The target is DNA-directed RNA polymerase subunit sigma from Paenibacillaceae, possibly a single domain of it.

Target sequence: MDEMEHLVVRVQNGEVEPYGQIVETFQKPMYRYCSRLLSNAAEAEDAVQEILVKAYQNIGQYRPLVSFSSWLYKIAYHHCLHIIRQRQRHNRLLMLLRPQKYAESPEQAMDRHLFDEPLAVALSRLKAEERNLLVLRIFEEQSFAEMAAILGKNTDTVKKRYQRTIIKLTNMLQAHREGEENWTSASLLKKNG

Starting minibinder: SDEDDDKEAFVVLALPQGIPDVGYSPEEYKAALERKYKKYKAKPNPTENAKKLIAYLERELAQ

Here is the predicted structure of the unmutated complex.
Amino acid sequence: MDEMEHLVVRVQNGEVEPYGQIVETFQKPMYRYCSRLLSNAAEAEDAVQEILVKAYQNIGQYRPLVSFSSWLYKIAYHHCLHIIRQRQRHNRLLMLLRPQKYAESPEQAMDRHLFDEPLAVALSRLKAEERNLLVLRIFEEQSFAEMAAILGKNTDTVKKRYQRTIIKLTNMLQAHREGEENWTSASLLKKNG
Amino acid sequence: SDEDDDKEAFVVLALPQGIPDVGYSPEEYKAALERKYKKYKAKPNPTENAKKLIAYLERELAQ
């Protein structure tokens, strides 16, 4: 039996102290995951605390049909998704009230320093689910089976969505390069014409 | 397939590998780069983007 699974069973039986070791194991991986998904270090710190509290409160519901890690990443994803959706609703409201200022501010502030390149534009156009697939696969190094457990979907569905996301991102980056070349050519034609 | 692998390598190369200090120590960061390097290096007949990714990872690991 997995050492982590032994700790989880002890917590499920009412022991508190083993949860400290679970927190110690997952605090850094959760911070890295949340940071990449939210693109905001302060929000990631707060999210990790809330995720680990949520996991403790719901640990009695955990069943070893999936690994505890996958169960925890599921909680983390849904928590981060909630934050992202609330951020989008807030930004939409502020756009209706003061559209120019707010349409630029939150996304620029969060991504400006990290995304000076065409990649930054492409990543900003991905849905949260698409970004999550990239983060889980590339940075968290999850197998497609592990990702399927996290997302509550079958492995083939997850693999197809990941491949579609890769293609979408590749096409966006190719289209951006071609657009720059065409824009430069069109600019020269304007000057001459 | 080789085409799918090439597109993945392109995306992996394009993603910011060094978003600064996302909770990695220098040793953890190098270990993560080495795992990625071993994954792509293990494939026979690497695609063009896989070759570029391997070269990038070798440079990063040499630092």

Every structure and outcome here is a computed view of the interface, and none comes from a laboratory measurement.

The first mutant changes binder tyrosine 24 to histidine. Tyr24 sits in the loop between the binder's first two helices and rests against target Arg32. The result is a predicted loss. The mutant cannot be placed on the target with confidence, so its contacts are unknown. Histidine's smaller, more polar ring may be a poorer surface for an arginine to lie on.

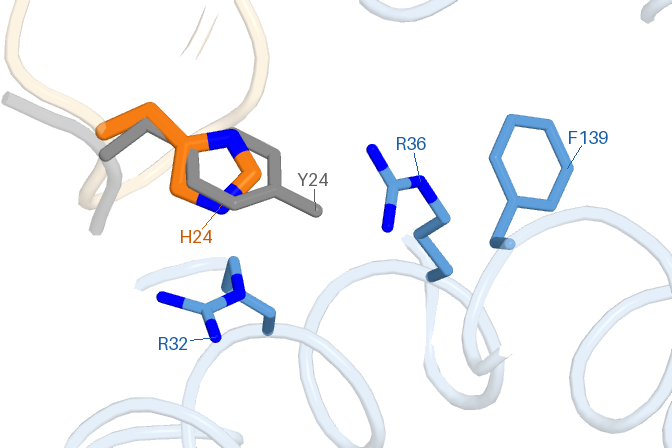
Tyrosine 24 to histidine near target Arg32, Arg36 and Phe139, with the old side chain gray, the new one orange and target residues blue. Throughout, dashed lines are the polar contacts of just the one model drawn; the text follows the consensus of the predictions, so the two can differ.

In the binder's second helix, arginine 35 is changed to tyrosine. Arg35 lies against target Glu141 and forms a salt bridge with it. The calculation strongly disfavors the substitution, and no reliable binding mode emerges. Tyrosine has no positive charge to offer the glutamate, which is the likely cause.

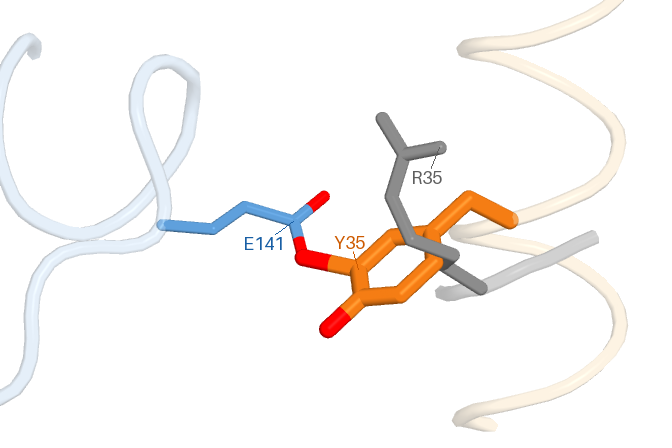
Arginine 35 to tyrosine beside target Glu141.

Binder glutamate 8, in the first helix, touches target Tyr162 and hydrogen-bonds to it. Changing glutamate 8 to valine is predicted to diminish binding sharply. The mutant's position on the target is uncertain, but valine's short hydrocarbon side chain cannot make that hydrogen bond and is also less suited to a helix.

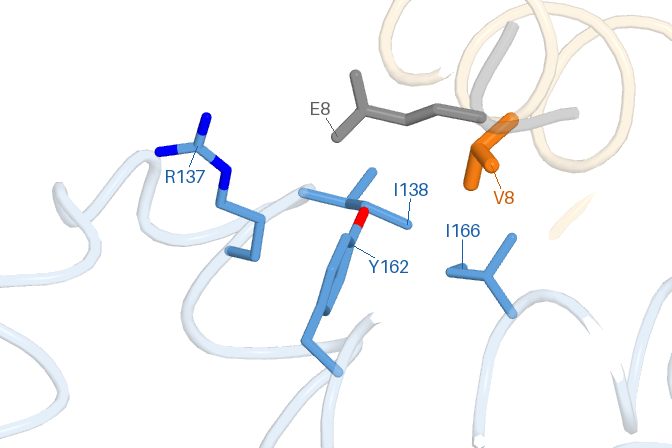
Glutamate 8 to valine, with target Arg137, Ile138, Tyr162 and Ile166.

The next mutant combines tyrosine 24 to glutamine with alanine 32 to lysine. Binder Tyr24 lies on target Arg32, while binder Ala32, in the second helix, only grazes target Glu141. Together they give a predicted loss, with no dependable model of the complex. The two effects cannot be separated, although this result and the histidine one both fit a preference for tyrosine's broad ring at position 24.

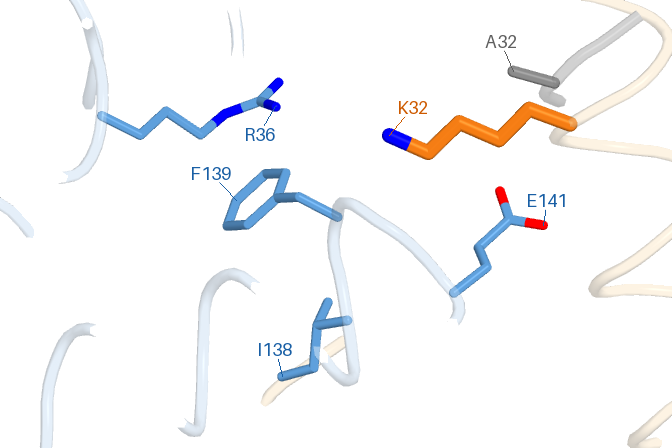
Alanine 32 to lysine, with target Arg36, Ile138, Phe139 and Glu141.

Alanine 14 to glutamate alters a first-helix residue of the binder that sits against target Leu119. This brings a predicted gain, and the mutant becomes the best design so far. Glu14 makes only slight contact with Leu119, so the contacts do not explain the improvement. The glutamate is carried forward.

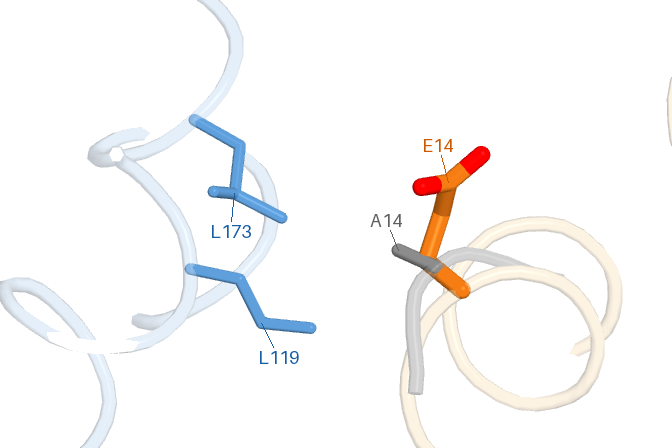
Alanine 14 to glutamate near target Leu119 and Leu173.

In the binder's loop, isoleucine 19 is changed to aspartate. Ile19 nestles among target Arg36, Leu123, Arg131 and Phe139. Predicted binding is about the same, and the substitution is not kept. Asp19 has no stable partner, and the binder shifts on the target. Binder Leu15 trades target Leu134 for Leu119, and Pro16 leaves target Phe139. Binder Asp21 exchanges its salt bridge with Arg36 for a backbone hydrogen bond to Tyr31, while Val22 meets target Arg32. The new arrangement may compensate for the lost packing.

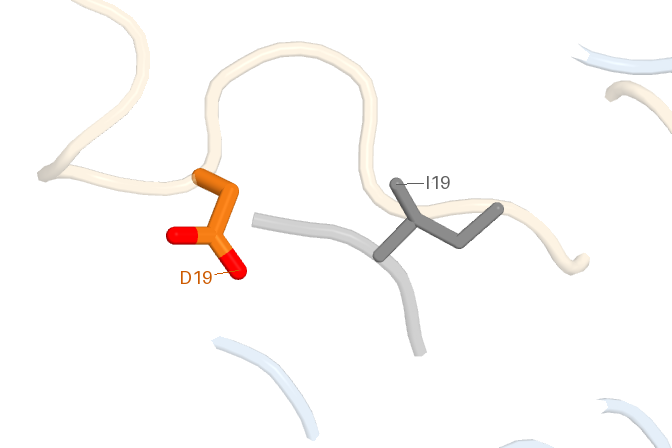
Isoleucine 19 to aspartate, with the old binder overlaid on the new pose and no target residue near enough to draw.

Phenylalanine 10 to tyrosine comes paired with glycine 23 to tryptophan. Binder Phe10, in the first helix, contacts target Thr170 and Leu173, and the backbone of loop residue Gly23 hydrogen-bonds to target Arg32. The pair produces a large predicted loss. Tyr10 keeps its neighbors and adds Gln174, while Trp23 lies against Tyr31, Arg32 and Ser35 and hydrogen-bonds to the serine. However, the binder moves, separating its Leu15, Pro16 and Ile19 from target Leu134, Phe139 and Arg131, respectively. A bulky ring in place of glycine could force that movement, but neither substitution is tested alone.

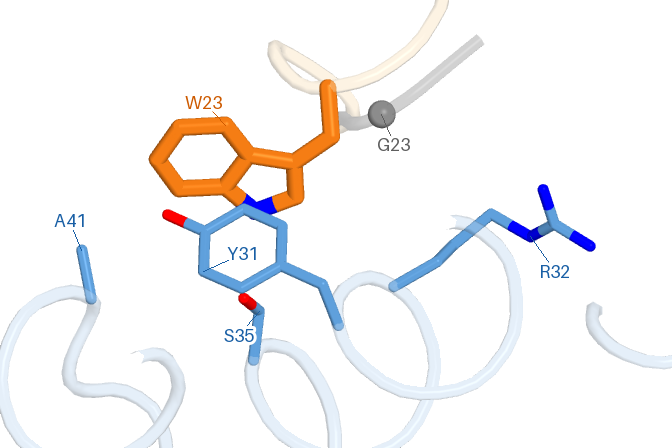
Glycine 23 to tryptophan, with target Tyr31, Arg32, Ser35 and Ala41.

Another double mutant changes isoleucine 19 to phenylalanine and tyrosine 29 to lysine. Binder Ile19 touches target Arg36, Leu123, Arg131 and Phe139, whereas Tyr29, in the second helix, has no lasting contact with the target. The calculation strongly favors this mutant, which becomes the best design so far with both substitutions retained. Phe19 keeps the isoleucine's partners and also reaches Val135, while Lys29 stays clear of the target. Binder Pro20 gains contact with Arg36, Asp21 loses its salt bridge to that arginine, and Leu15 parts from Leu123. The larger ring plausibly fills this partly hydrophobic site better, though Lys29 could contribute through the binder's own fold or charge.

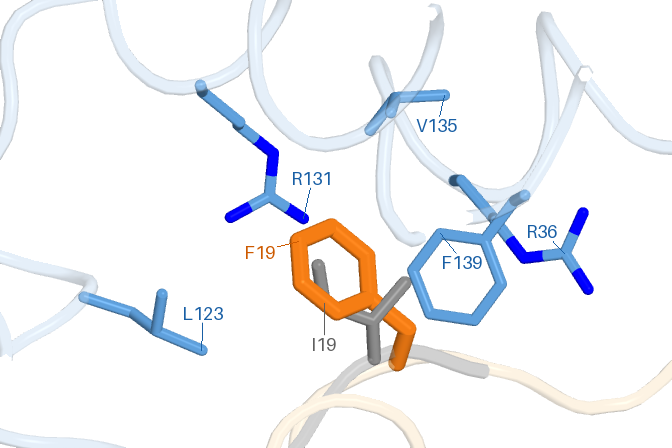
Isoleucine 19 to phenylalanine among target Arg36, Leu123, Arg131, Val135 and Phe139.

Valine 12 to tryptophan enlarges a residue in the binder's first helix that leans on target Ile138. The predicted loss is large. Trp12 still touches Ile138, and binder Phe10 now reaches target Arg177, so no missing contact accounts for it. The indole ring may be too bulky to sit comfortably here.

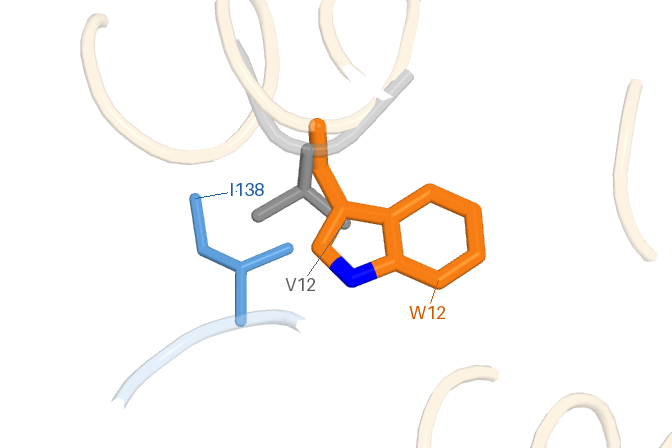
Valine 12 to tryptophan beside target Ile138.

Leucine 15 to asparagine is tried together with glutamate 28 to glutamine. Binder Leu15, in the first helix, fits against target Leu134, Ile138 and Phe139. Glu28, in the second, forms salt bridges with target Lys28 and Arg32. The combination is predicted to diminish binding greatly. Asn15 touches Leu119 instead, and Gln28 merely brushes Lys28. Contacts along the first helix also rearrange, with binder Val12 leaving Ile138 and Val11 moving from Ile166 to Ile138. Either substitution could be responsible, since one puts a polar amide at a hydrophobic patch and the other removes the charge that paired with basic residues.

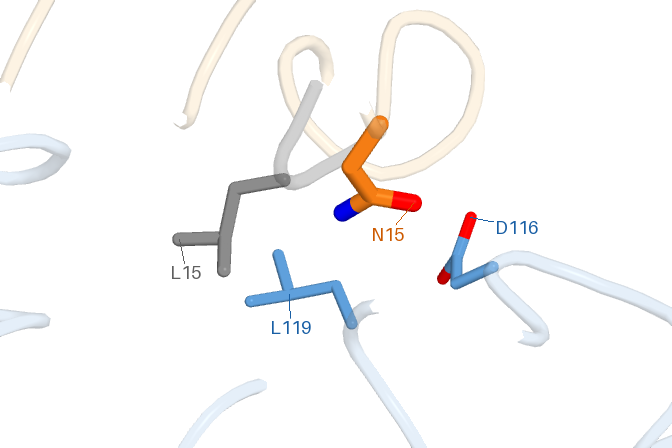
Leucine 15 to asparagine near target Asp116 and Leu119, with the old binder overlaid on the new pose.

Phenylalanine 19 to tyrosine adds a hydroxyl to the binder ring that sits among target Arg36, Leu123, Arg131, Val135 and Phe139. This is heavily disfavored by the calculation. Tyr19 no longer reaches Arg131 or Val135, and binder Gly23 loses its backbone hydrogen bond to target Arg32. The hydroxyl may fit poorly in the site and disturb the loop. Polarity alone is an incomplete explanation, because aspartate was tolerated earlier, albeit in a shifted pose and without occupying the site.

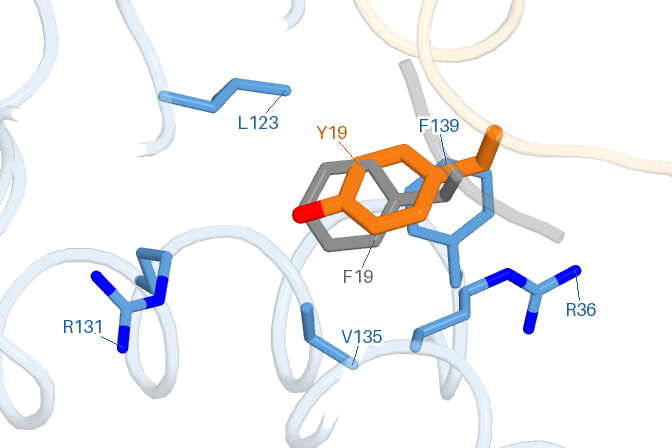
Phenylalanine 19 to tyrosine, with target Arg36, Leu123, Arg131, Val135 and Phe139.

Farther along the binder's loop, valine 22 is changed to isoleucine. In the best design so far, Val22 rests on target Tyr31. A large predicted loss follows. Ile22 keeps the Tyr31 contact, and binder Phe10 picks up target Arg177. These contacts offer no clear reason, though the loop may have little room for an extra carbon.

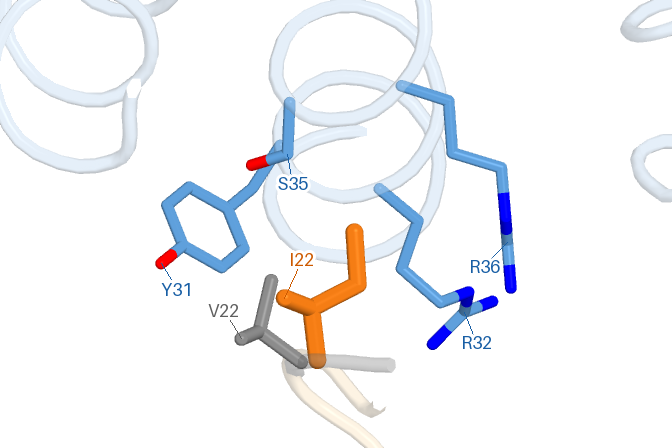
Valine 22 to isoleucine, with target Tyr31, Arg32, Ser35 and Arg36.

Proline 16 to leucine replaces a first-helix residue of the binder that contacts target Phe139. The substitution is predicted to boost binding and is kept, making this the best design so far. Leu16 itself only skims Phe139. Elsewhere, binder Glu14 meets Leu173, Leu15 meets Leu119, and Lys36 hydrogen-bonds to the backbone of target Ile138. Binder Phe19 gives up Arg131 and Val135, and Lys7 draws away from Thr170. Proline cannot donate a backbone hydrogen bond, so replacing it may let the helix settle more favorably.

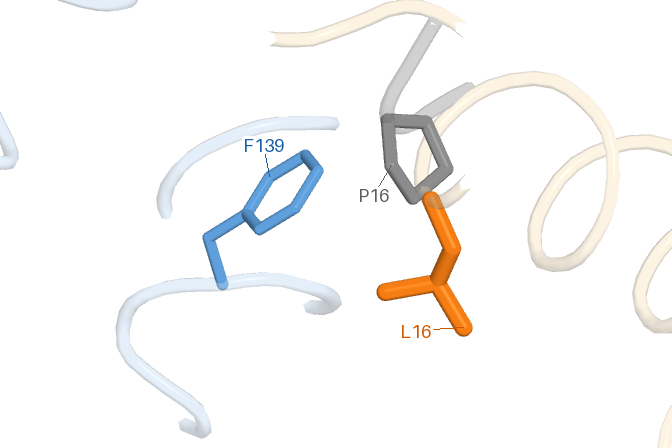
Proline 16 to leucine beside target Phe139.

Binder lysine 7, in the first helix, lightly touches target Ile166, Ile167 and Thr170. Changing lysine 7 to leucine leaves predicted binding essentially unchanged, and the lysine stays. Leu7 makes the same faint contacts, while binder Glu8 loses touch with Ile166. The position is probably too peripheral for a hydrophobic side chain to help.

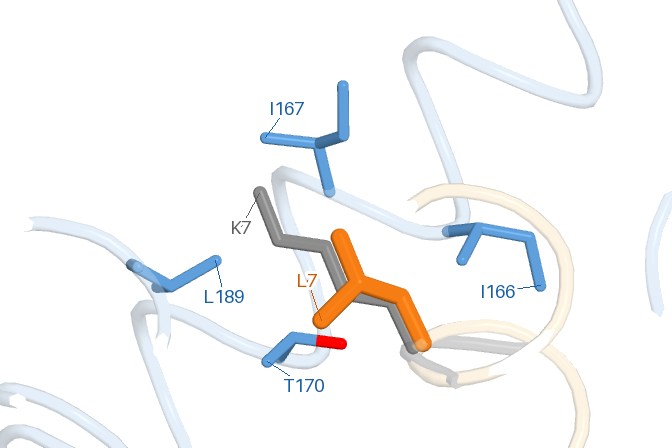
Lysine 7 to leucine, with target Ile166, Ile167, Thr170 and Leu189.

Near the start of the same helix, aspartate 4 is changed to serine. Binder Asp4 lies against target Gln163. The calculation shows no real preference, so the substitution is not adopted. Ser4 has no consistent partner, and binder Lys7 regains Thr170. The Gln163 contact appears to matter little.

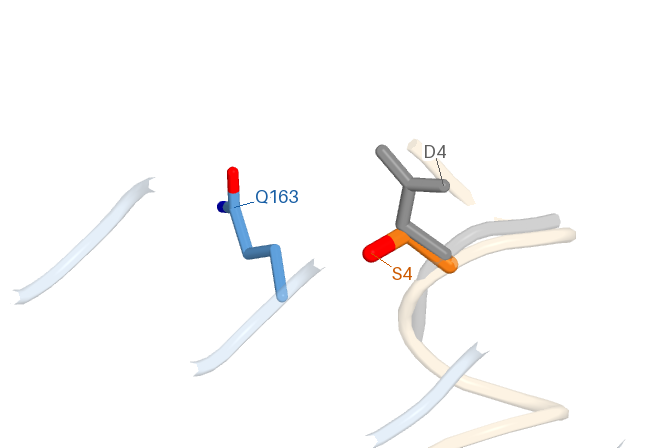
Aspartate 4 to serine near target Gln163.

The best design overall carries alanine 14 to glutamate, proline 16 to leucine, isoleucine 19 to phenylalanine and tyrosine 29 to lysine. It shows a large predicted gain over the starting binder, and its interface is modelled with confidence.

Final sequence: SDEDDDKEAFVVLELLQGFPDVGYSPEEKKAALERKYKKYKAKPNPTENAKKLIAYLERELAQ

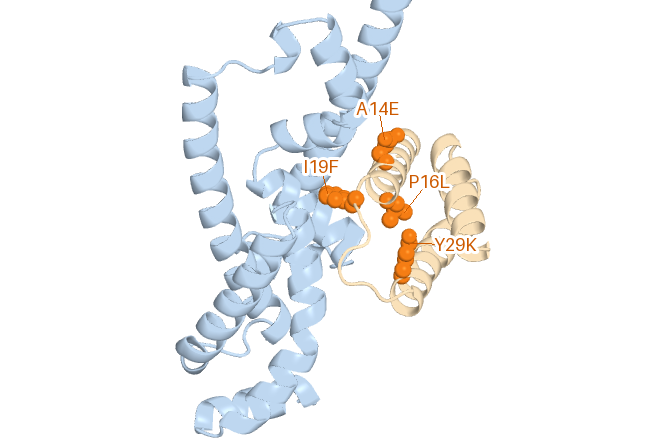
The final complex, with the target pale blue, the binder pale orange and side chains that differ from the start shown as orange spheres.

Against this target, the predictions favor a first helix with a hydrophobic face. Binder Phe10 and Val11 cover target Ile166, Leu169, Thr170 and Leu173, Val12 meets Ile138, and Leu15 meets Leu119 and Phe139. Leucine is preferred to proline at position 16. In the loop, they favor phenylalanine at 19 against target Arg36, Leu123 and Phe139, valine at 22 against Tyr31 and Ser35, and tyrosine at 24 against Arg32 and Arg36. Gly23 supplies a backbone hydrogen bond to Arg32.

Around this core, the favored design matches the target's polar groups. Binder Glu8 hydrogen-bonds to Tyr162, Glu14 pairs with Arg177, Glu28 with target Lys28 and Arg32, and Arg35 with Glu141. Binder Lys36 bonds to the backbone of Ile138, while positions 4 and 7 appear tolerant of change.

The calculations argue against valine at binder position 8, histidine at 24 and tyrosine at 35, and against added bulk in the form of Trp12, Tyr19 or Ile22. Tyr10 with Trp23, Asn15 with Gln28, and Gln24 with Lys32 are also disfavored, though each is tested only as a pair.